Designing a minibinder against large ribosomal subunit protein bL12

The surface this binder covers is largely helical, and spans two regions of the target, large ribosomal subunit protein bL12 from the Terrabacteria group. The N-terminal helices offer a stretch of hydrophobic side chains with charged residues at its edges, while helices nearer the C-terminus present alanines, a leucine and a lysine. The 70-residue binder lays two helices across this surface. Every structure and every effect on binding described here comes from computation, not measurement.

Target sequence: MAITKDDIIKALEDMKLAELNELVKAIEDHFEVVAAAAVAAPAADGGATTGALTEVDVVLTDAGQSKVAVIKLVGQLTGKGLMDAKAVVEKLPAIIKAKVKPEEGEEIKGQLVAAGATVELK

Starting binder: SDEELAEIEREFAIAMRRYRAALLRAIMFILNNPAGSGGFRRRLRRYLRVVREHARVANIVSEAIREARN

The two are predicted to dock like this:
Amino acid sequence: MAITKDDIIKALEDMKLAELNELVKAIEDHFEVVAAAAVAAPAADGGATTGALTEVDVVLTDAGQSKVAVIKLVGQLTGKGLMDAKAVVEKLPAIIKAKVKPEEGEEIKGQLVAAGATVELK
Amino acid sequence: SDEELAEIEREFAIAMRRYRAALLRAIMFILNNPAGSGGFRRRLRRYLRVVREHARVANIVSEAIREARN
Repeated sequence: MAITKDDIIKALEDMKLAELNELVKAIEDHFEVVAAAAVAAPAADGGATTGALTEVDVVLTDAGQSKVAVIKLVGQLTGKGLMDAKAVVEKLPAIIKAKVKPEEGEEIKGQLVAAGATVELK
Repeated sequence: SDEELAEIEREFAIAMRRYRAALLRAIMFILNNPAGSGGFRRRLRRYLRVVREHARVANIVSEAIREARN
């Protein structure tokens, strides 16, 4: 059975958001990568100084090309309404989250960068 | 407003395009690499981490559309 790259592209284009989410979960379950990733993440408990456990501030420095996604993420992360989150994104650089664990900071950064933003952890 | 909804819908289209592209890359990795090859799970996890980040963005923008319509 030969499946071409074009067949895969066409199938993905036909899938709605919920179907894509289900496909990702099926891949993770089949190859057992989610469970292995979760185990690996908790096992990194600290060198001598626990530097990996240092708290960080998530600083948004540029909103990028997908401003709506960034504004919505900021509102969700800060608990602000759309108008207030828009105001924050218009007055950059801005601290989105303060004194969070590095793992949480990396997750937040990944979300904002995926939306096209530029983020620093300080 | 109708302009705000149209902008959010454009952002959703972009987010979906990025989600599908990231997922395609993960699928092509799987097809080109036997499951028993060295570092397969580790490499796949890296692709899927990127996929999950794009999935999160797409889901958030989808919720924004639903809220804007209400």

Each candidate is made from, and compared with, the best design so far, called the parent sequence. Substitutions always refer to the binder.

1. What does E7N + R18N + L24E do to the starting design? Prediction: affinity stays about level, and the parent sequence stands. In the first helix, Leu24 rests against target Ile8, Ile9 and Leu12. Glutamate keeps only Ile9 of these but forms a salt bridge with target Lys5, while binder Met28 and Leu31 pick up target Ile8, which may compensate. Positions 7 and 18 make no firm contact before or after.

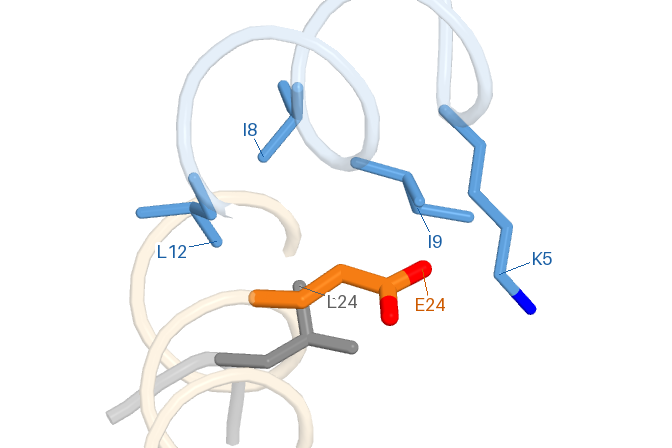
L24E beside target Lys5, Ile8, Ile9 and Leu12, with the old side chain gray, the new one orange and the target's residues blue. Each close-up shows one of several predicted models, with close polar atoms joined by dashes; only those that persist from model to model count as bonds in the text.

2. How does E53A + A64L fare? Prediction: there is no appreciable change in affinity, so neither substitution is kept. Both lie in the second helix. Ala53 retains the glutamate's contact with target Gly110 and adds Gln111. Position 64 shifts from target Lys72 to Val68, and binder Val61 loses target Ala69. Gains and losses may cancel.

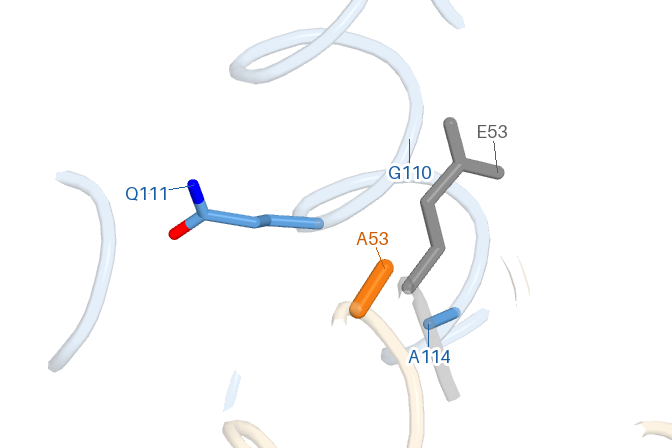
E53A with target Gly110, Gln111 and Ala114.

3. What follows from E11L + E53L + H54W? Prediction: affinity holds roughly steady, and the parent sequence is retained. The original residues touch target Ser66 and Val68 (Glu11), Gly110 (Glu53) and Ala114 (His54), whereas none of the replacements settles against the target. Binder Val57 and Val61 also lose target Ala115 and Ala69. These losses leave the level outcome unexplained.

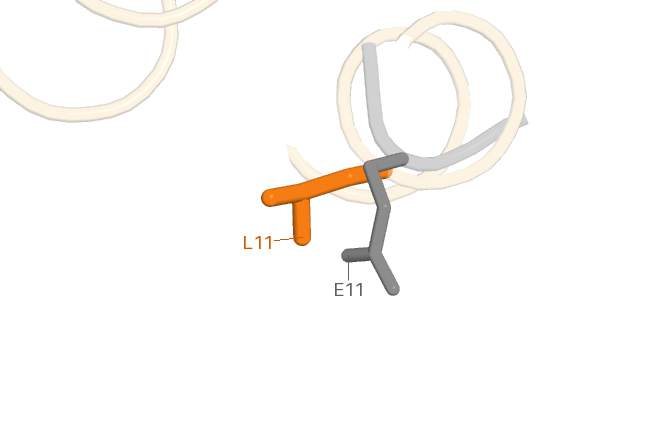
E11L, with the old binder laid onto the new pose and no target residue close enough to be drawn.

4. What about L24F alone? Prediction: affinity is essentially unchanged, and leucine stays. The phenylalanine ring keeps target Ile8, Ile9 and Leu12 and also reaches Lys5. The site apparently has room for a larger hydrophobic group without rewarding it.

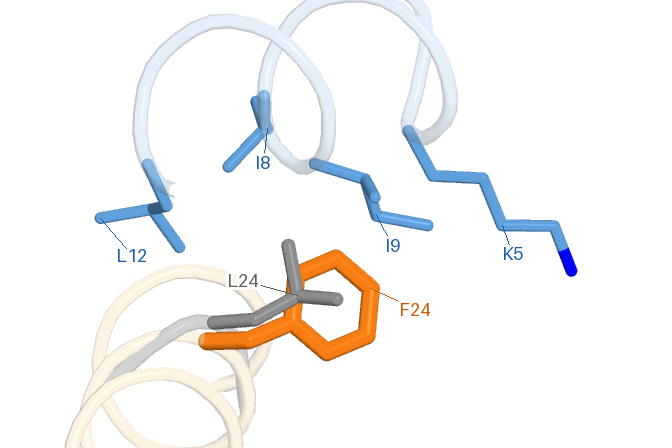
L24F against target Lys5, Ile8, Ile9 and Leu12.

5. Where does R20K + R45T leave the design? Prediction: affinity remains about where it was, and the pair is set aside. Arg20, in the first helix, hydrogen-bonds to the backbone of target Leu12 and Met15. Lysine, also a long, positively charged donor, keeps those bonds and adds the Glu13 backbone. Position 45 only grazes the target loop around Val33 with either side chain.

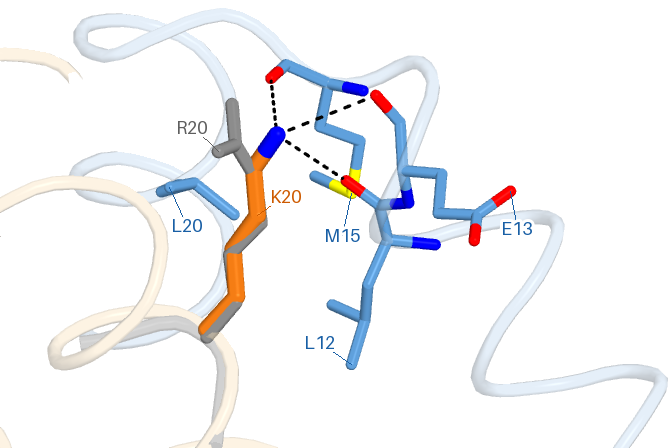
R20K near target Leu12, Glu13, Met15 and Leu20.

6. What is the effect of E11P + L23P + R41H? Prediction: affinity falls sharply, and the candidate is dropped. No reliable bound arrangement emerges. In the parent sequence, Glu11 meets target Ser66 and Val68, binder Leu23 nestles against target Leu12, Leu23 and Val24, and Arg41 pairs with target Glu32. Proline lacks the backbone NH that a helix needs, so disruption of the first helix is plausible, though no substitution is tested separately.

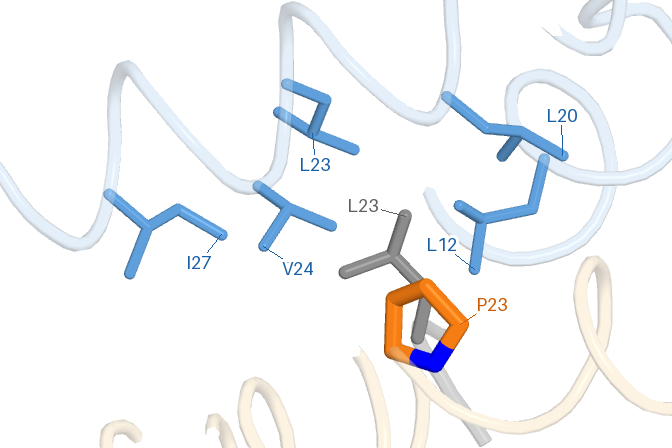
L23P with target Leu12, Leu20, Leu23, Val24 and Ile27.

7. How does L24F + R56L + I65V compare? Prediction: affinity rises, and this candidate becomes the parent sequence. Phe24 again adds target Lys5 to its contacts. In the second helix, Leu56 lies against target Gln111 as arginine did, and position 65 has no lasting contact either way. Since L24F alone was neutral, the other substitutions probably matter. Removing a positive charge at the interface could help, but the contacts do not settle it.

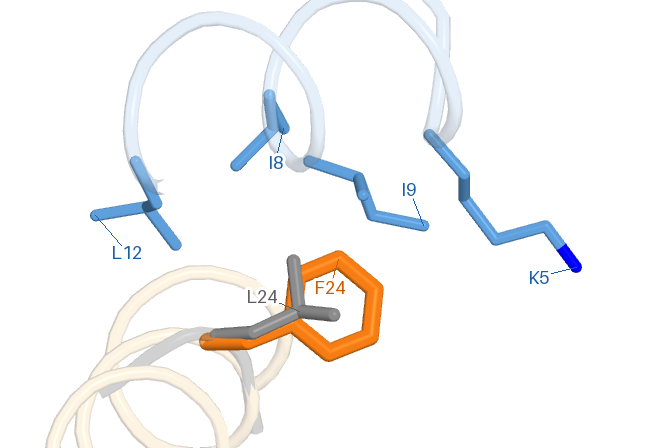
L24F alongside target Lys5, Ile8, Ile9 and Leu12.

8. What happens with L23F + F24Y + A55P? Prediction: a steep fall in affinity leaves the parent sequence in place. The complex cannot be modelled with confidence. Binder Leu23 and Phe24 both sat against the hydrophobic patch around target Leu12, and Ala55 only brushed target Asn21. A bulky ring at 23 may crowd the patch, the hydroxyl at 24 may lack a partner, or proline may distort the second helix.

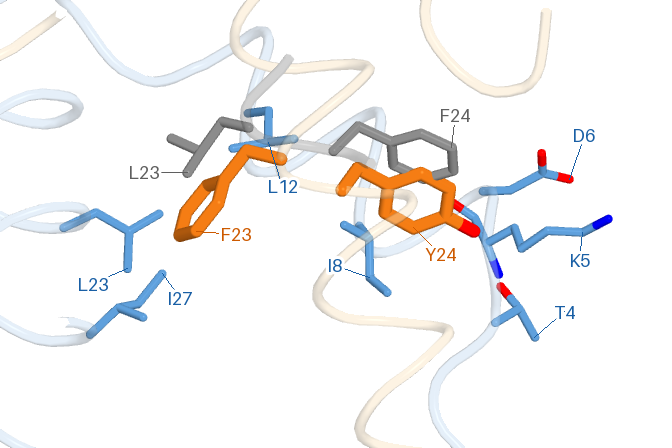
L23F + F24Y laid onto the earlier design's pose, near target Lys5, Ile8, Leu12, Leu23 and Ile27.

9. What does E53A do by itself? Prediction: affinity rises, and Ala53 is carried forward. Glutamate pressed against target Gly110, whereas alanine only skims Gly110, Gln111 and Ala114. Elsewhere, binder Arg41 gains a hydrogen bond to the backbone of target Glu32. The benefit may come from removing a charged group that had no salt-bridge partner. In candidate 2, A64L or the different parent sequence may have masked it.

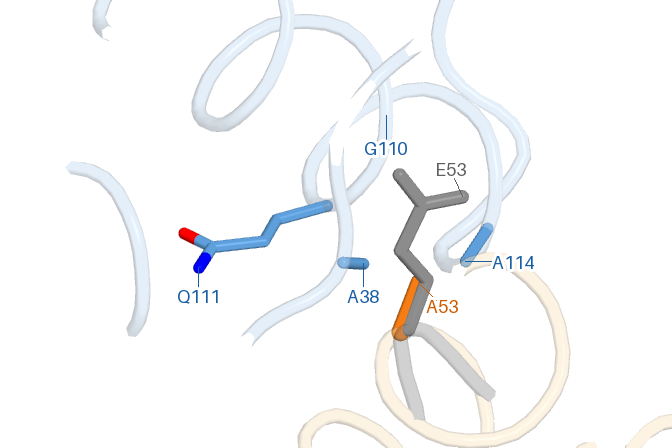
E53A near target Ala38, Gly110, Gln111 and Ala114.

10. How does the design respond to E11D + R49H + I60T? Prediction: affinity drops substantially, so all three are discarded. The shorter Asp11 loses glutamate's close fit to target Ser66 and Val68, including a hydrogen bond to the Val68 backbone. His49 gives up arginine's contact with target Ala38. In the second helix, Thr60 keeps target Lys72 but loses Leu73, which isoleucine reached. Any of these could contribute.

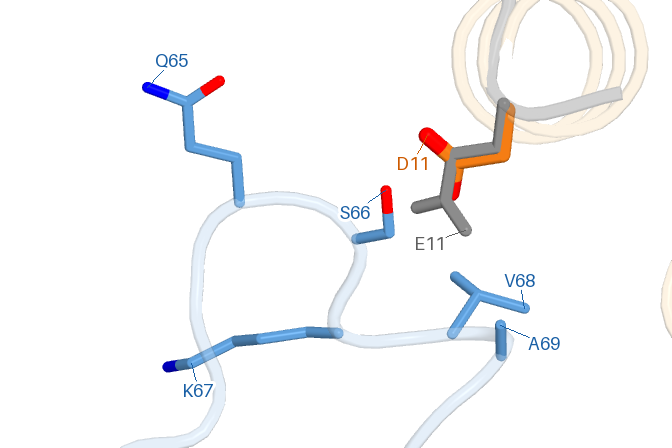
E11D beside target Gln65, Ser66, Lys67, Val68 and Ala69.

11. What comes of R20A + R46E? Prediction: affinity barely moves, and the parent sequence is unchanged. Ala20 still touches target Leu12 and Glu13, but loses Leu20 and cannot make arginine's hydrogen bonds to the backbone. Position 46 has no stable contact in either form. Those bonds seem dispensable, perhaps because water can satisfy the same groups.

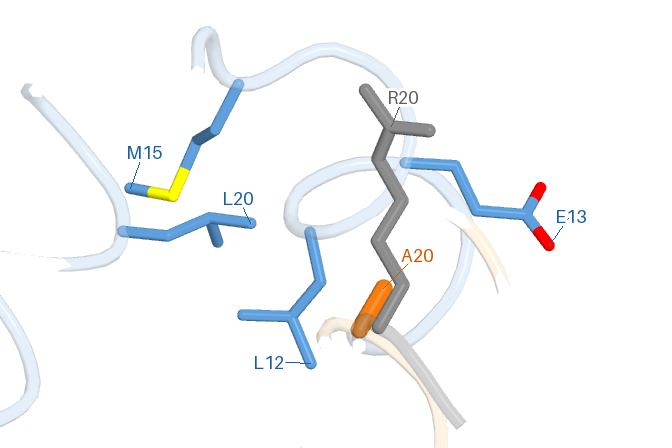
R20A with target Leu12, Glu13, Met15 and Leu20.

12. And H54N on its own? Prediction: affinity falls markedly, and histidine is kept. His54, in the second helix, rests on target Ala114, which asparagine hardly reaches. Binder Arg41 also loses its bond to the backbone of target Glu32. The ring may supply useful packing, yet candidate 3 lost this contact with tryptophan and stayed level, so the contact alone cannot account for the fall.

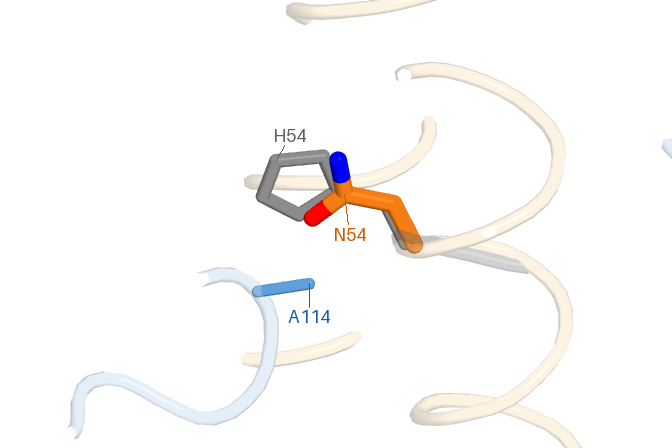
H54N next to target Ala114.

13. What is the result of F24L + A64L? Prediction: there is a large fall in affinity, and the pair is rejected. Leu24 gives up target Lys5 but keeps Ile8, Ile9 and Leu12. Leu64 adds target Val68 to alanine's contact with Lys72, while the salt bridge from binder Glu67 to that lysine disappears. Because leucine and phenylalanine were interchangeable in candidate 4, suspicion falls on position 64, although A64L was tolerated alongside E53A in candidate 2.

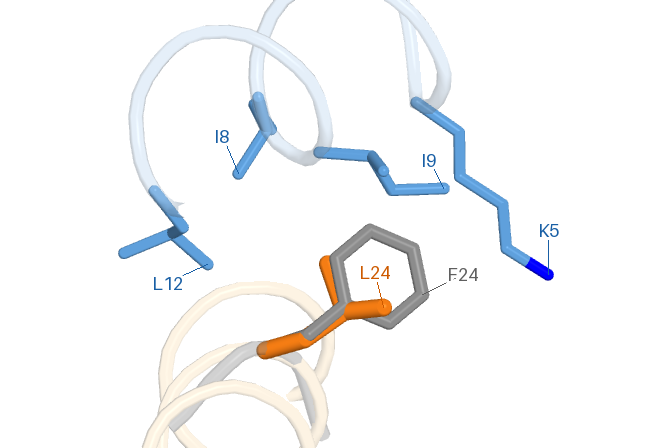
F24L against target Lys5, Ile8, Ile9 and Leu12.

14. Where does R18E + R41Q + N59A land? Prediction: affinity is much the same, and nothing is carried forward. Gln41 exchanges arginine's contacts with target Glu32 and Val33, salt bridge included, for a hydrogen bond to the Phe31 backbone. Ala59 loses asparagine's hydrogen bond to target Asn21 and most of its contact with Leu17. Position 18 goes from marginal contact to none that persists. These polar links appear replaceable, at least in this combination.

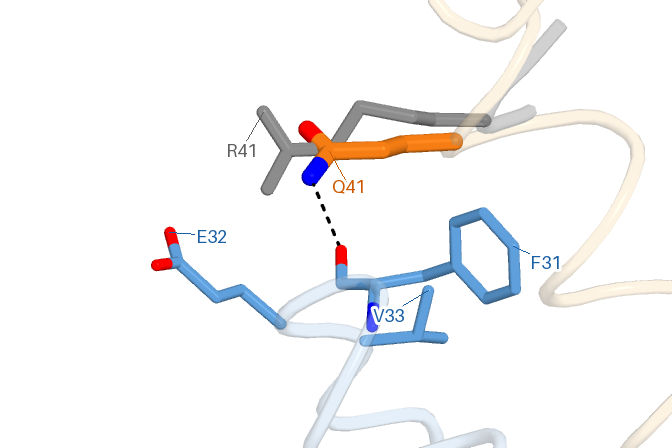
R41Q near target Phe31, Glu32 and Val33.

15. What do we get from A55D + A64F? Prediction: affinity falls a long way, so both alanines remain. Asp55, like alanine, scarcely meets target Asn21. Phe64 loses alanine's contact with target Lys72 and finds no other, and binder Met16 loses target Leu20. The ring may fit poorly, or aspartate, a poor helix former, may weaken the second helix.

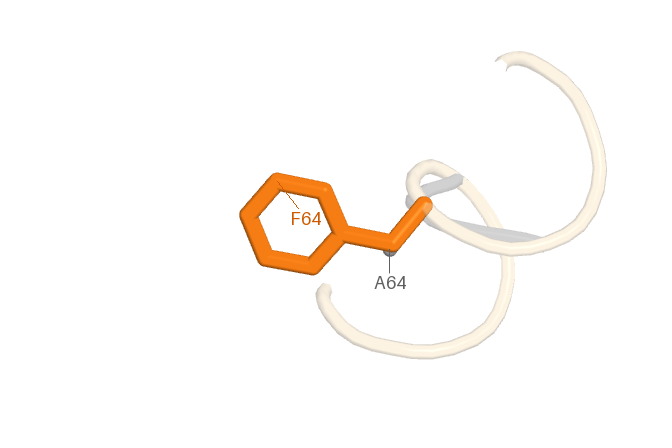
A64F, with the old binder laid onto the new pose and no target residue near enough to be drawn.

16. How does F24L + I60L turn out? Prediction: affinity rises, making this the new parent sequence. Leu24 again drops target Lys5. Leu60 touches target Lys72 and Leu73 as isoleucine did, while binder Glu63 gains a salt bridge to Lys72 and Arg41 loses its backbone bond to target Glu32. F24L also appears in candidate 13, which fell, so I60L is the likelier contributor. Leucine, unbranched at its beta carbon, may suit this helical site better.

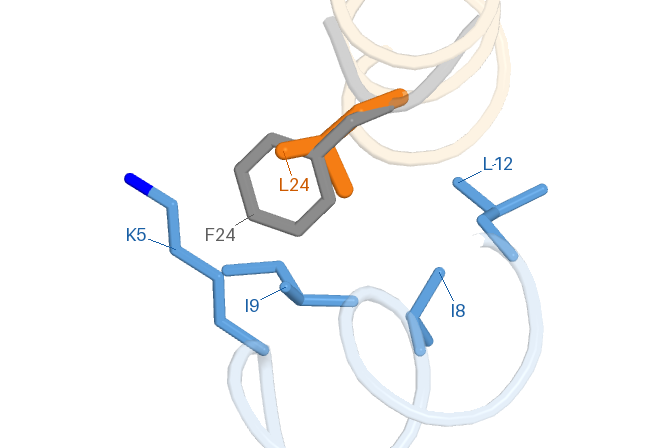
F24L with target Lys5, Ile8, Ile9 and Leu12.

17. What does L60T + V65I bring? Prediction: affinity falls steeply, and the parent sequence stays. Thr60 keeps target Lys72 but loses Leu73, and binder Glu63 loses its salt bridge, although Ala64 settles against Lys72. Position 65 still makes no sustained contact. The same loss of Leu73 in candidate 10 suggests that threonine is too short and polar here.

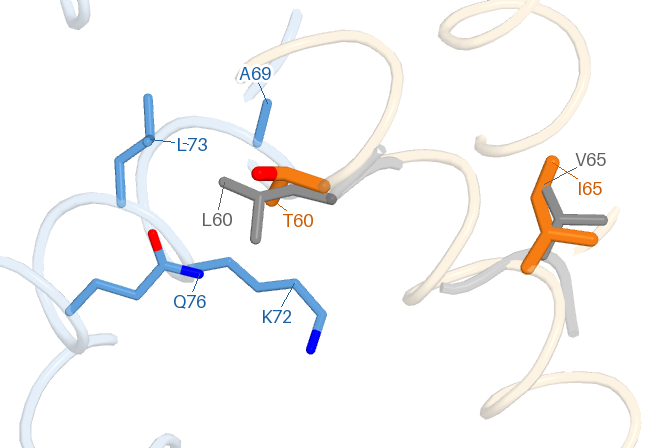
L60T + V65I near target Ala69, Lys72, Leu73 and Gln76.

18. What about R41A + A64K? Prediction: the fall in affinity is large, and neither is adopted. Ala41 cannot form arginine's salt bridge to target Glu32. Lys64 loses alanine's light contact with target Val68 and Lys72, and binder Glu11 lets go of target Ser66 and Val68. Candidate 14 tolerated losing that salt bridge, so a long, positive side chain near target Lys72 is the more likely, though unproven, cause.

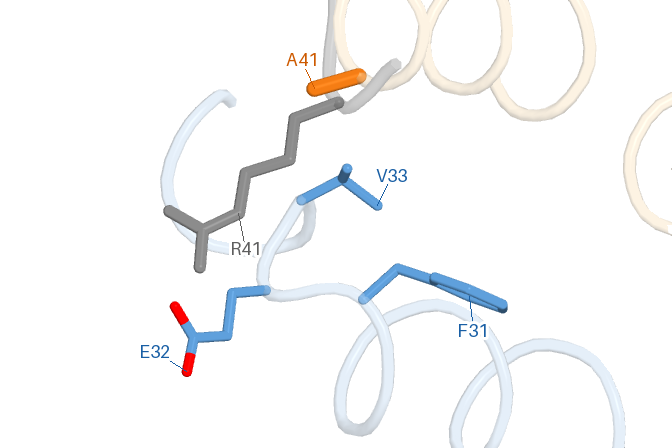
R41A beside target Phe31, Glu32 and Val33.

The best design overall is candidate 16, which differs from the start by E53A + R56L + I60L + I65V, position 24 having returned to leucine. Its predicted affinity is far higher than the starting design's, and its interface is modelled with confidence.

Final binder: SDEELAEIEREFAIAMRRYRAALLRAIMFILNNPAGSGGFRRRLRRYLRVVRAHALVANLVSEAVREARN

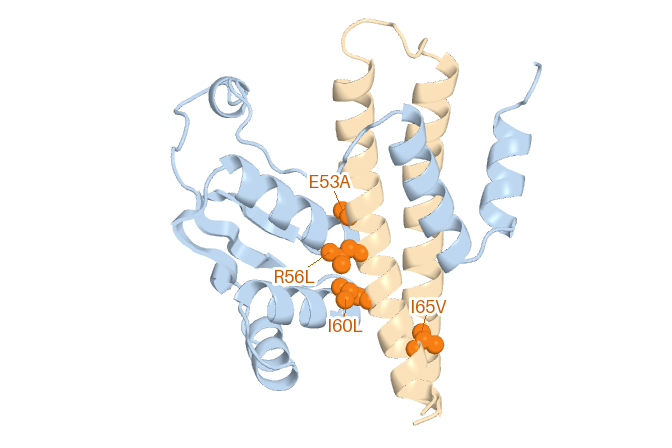
The whole final complex, with the target pale blue, the binder pale orange and side chains that differ from the start as orange spheres.

What, then, does this target want from a binder? The predictions favor a hydrophobic face against its N-terminal helices, formed by binder Met16, Tyr19, Leu23, Leu24 and Ile27 and extended toward target Phe31 and Val33 by Phe40, Leu44 and Leu48. Most of these were never varied, so their importance is inferred from the modelled contacts. Position 24 accepts leucine or phenylalanine.

Against the C-terminal region, the predictions favor alanine at 53, histidine at 54 and leucine at 60, reaching target Leu73. Leu56 belongs to the favored combination without a test of its own. Position 64 seems best left small, with binder Glu63 and Glu67 pairing with target Lys72. The polar contacts at binder positions 20, 41 and 59 look more negotiable.

The predictions argue against asparagine at 54 and, from combined substitutions only, against threonine at 60, bulky or positive side chains at 64, and proline within either helix.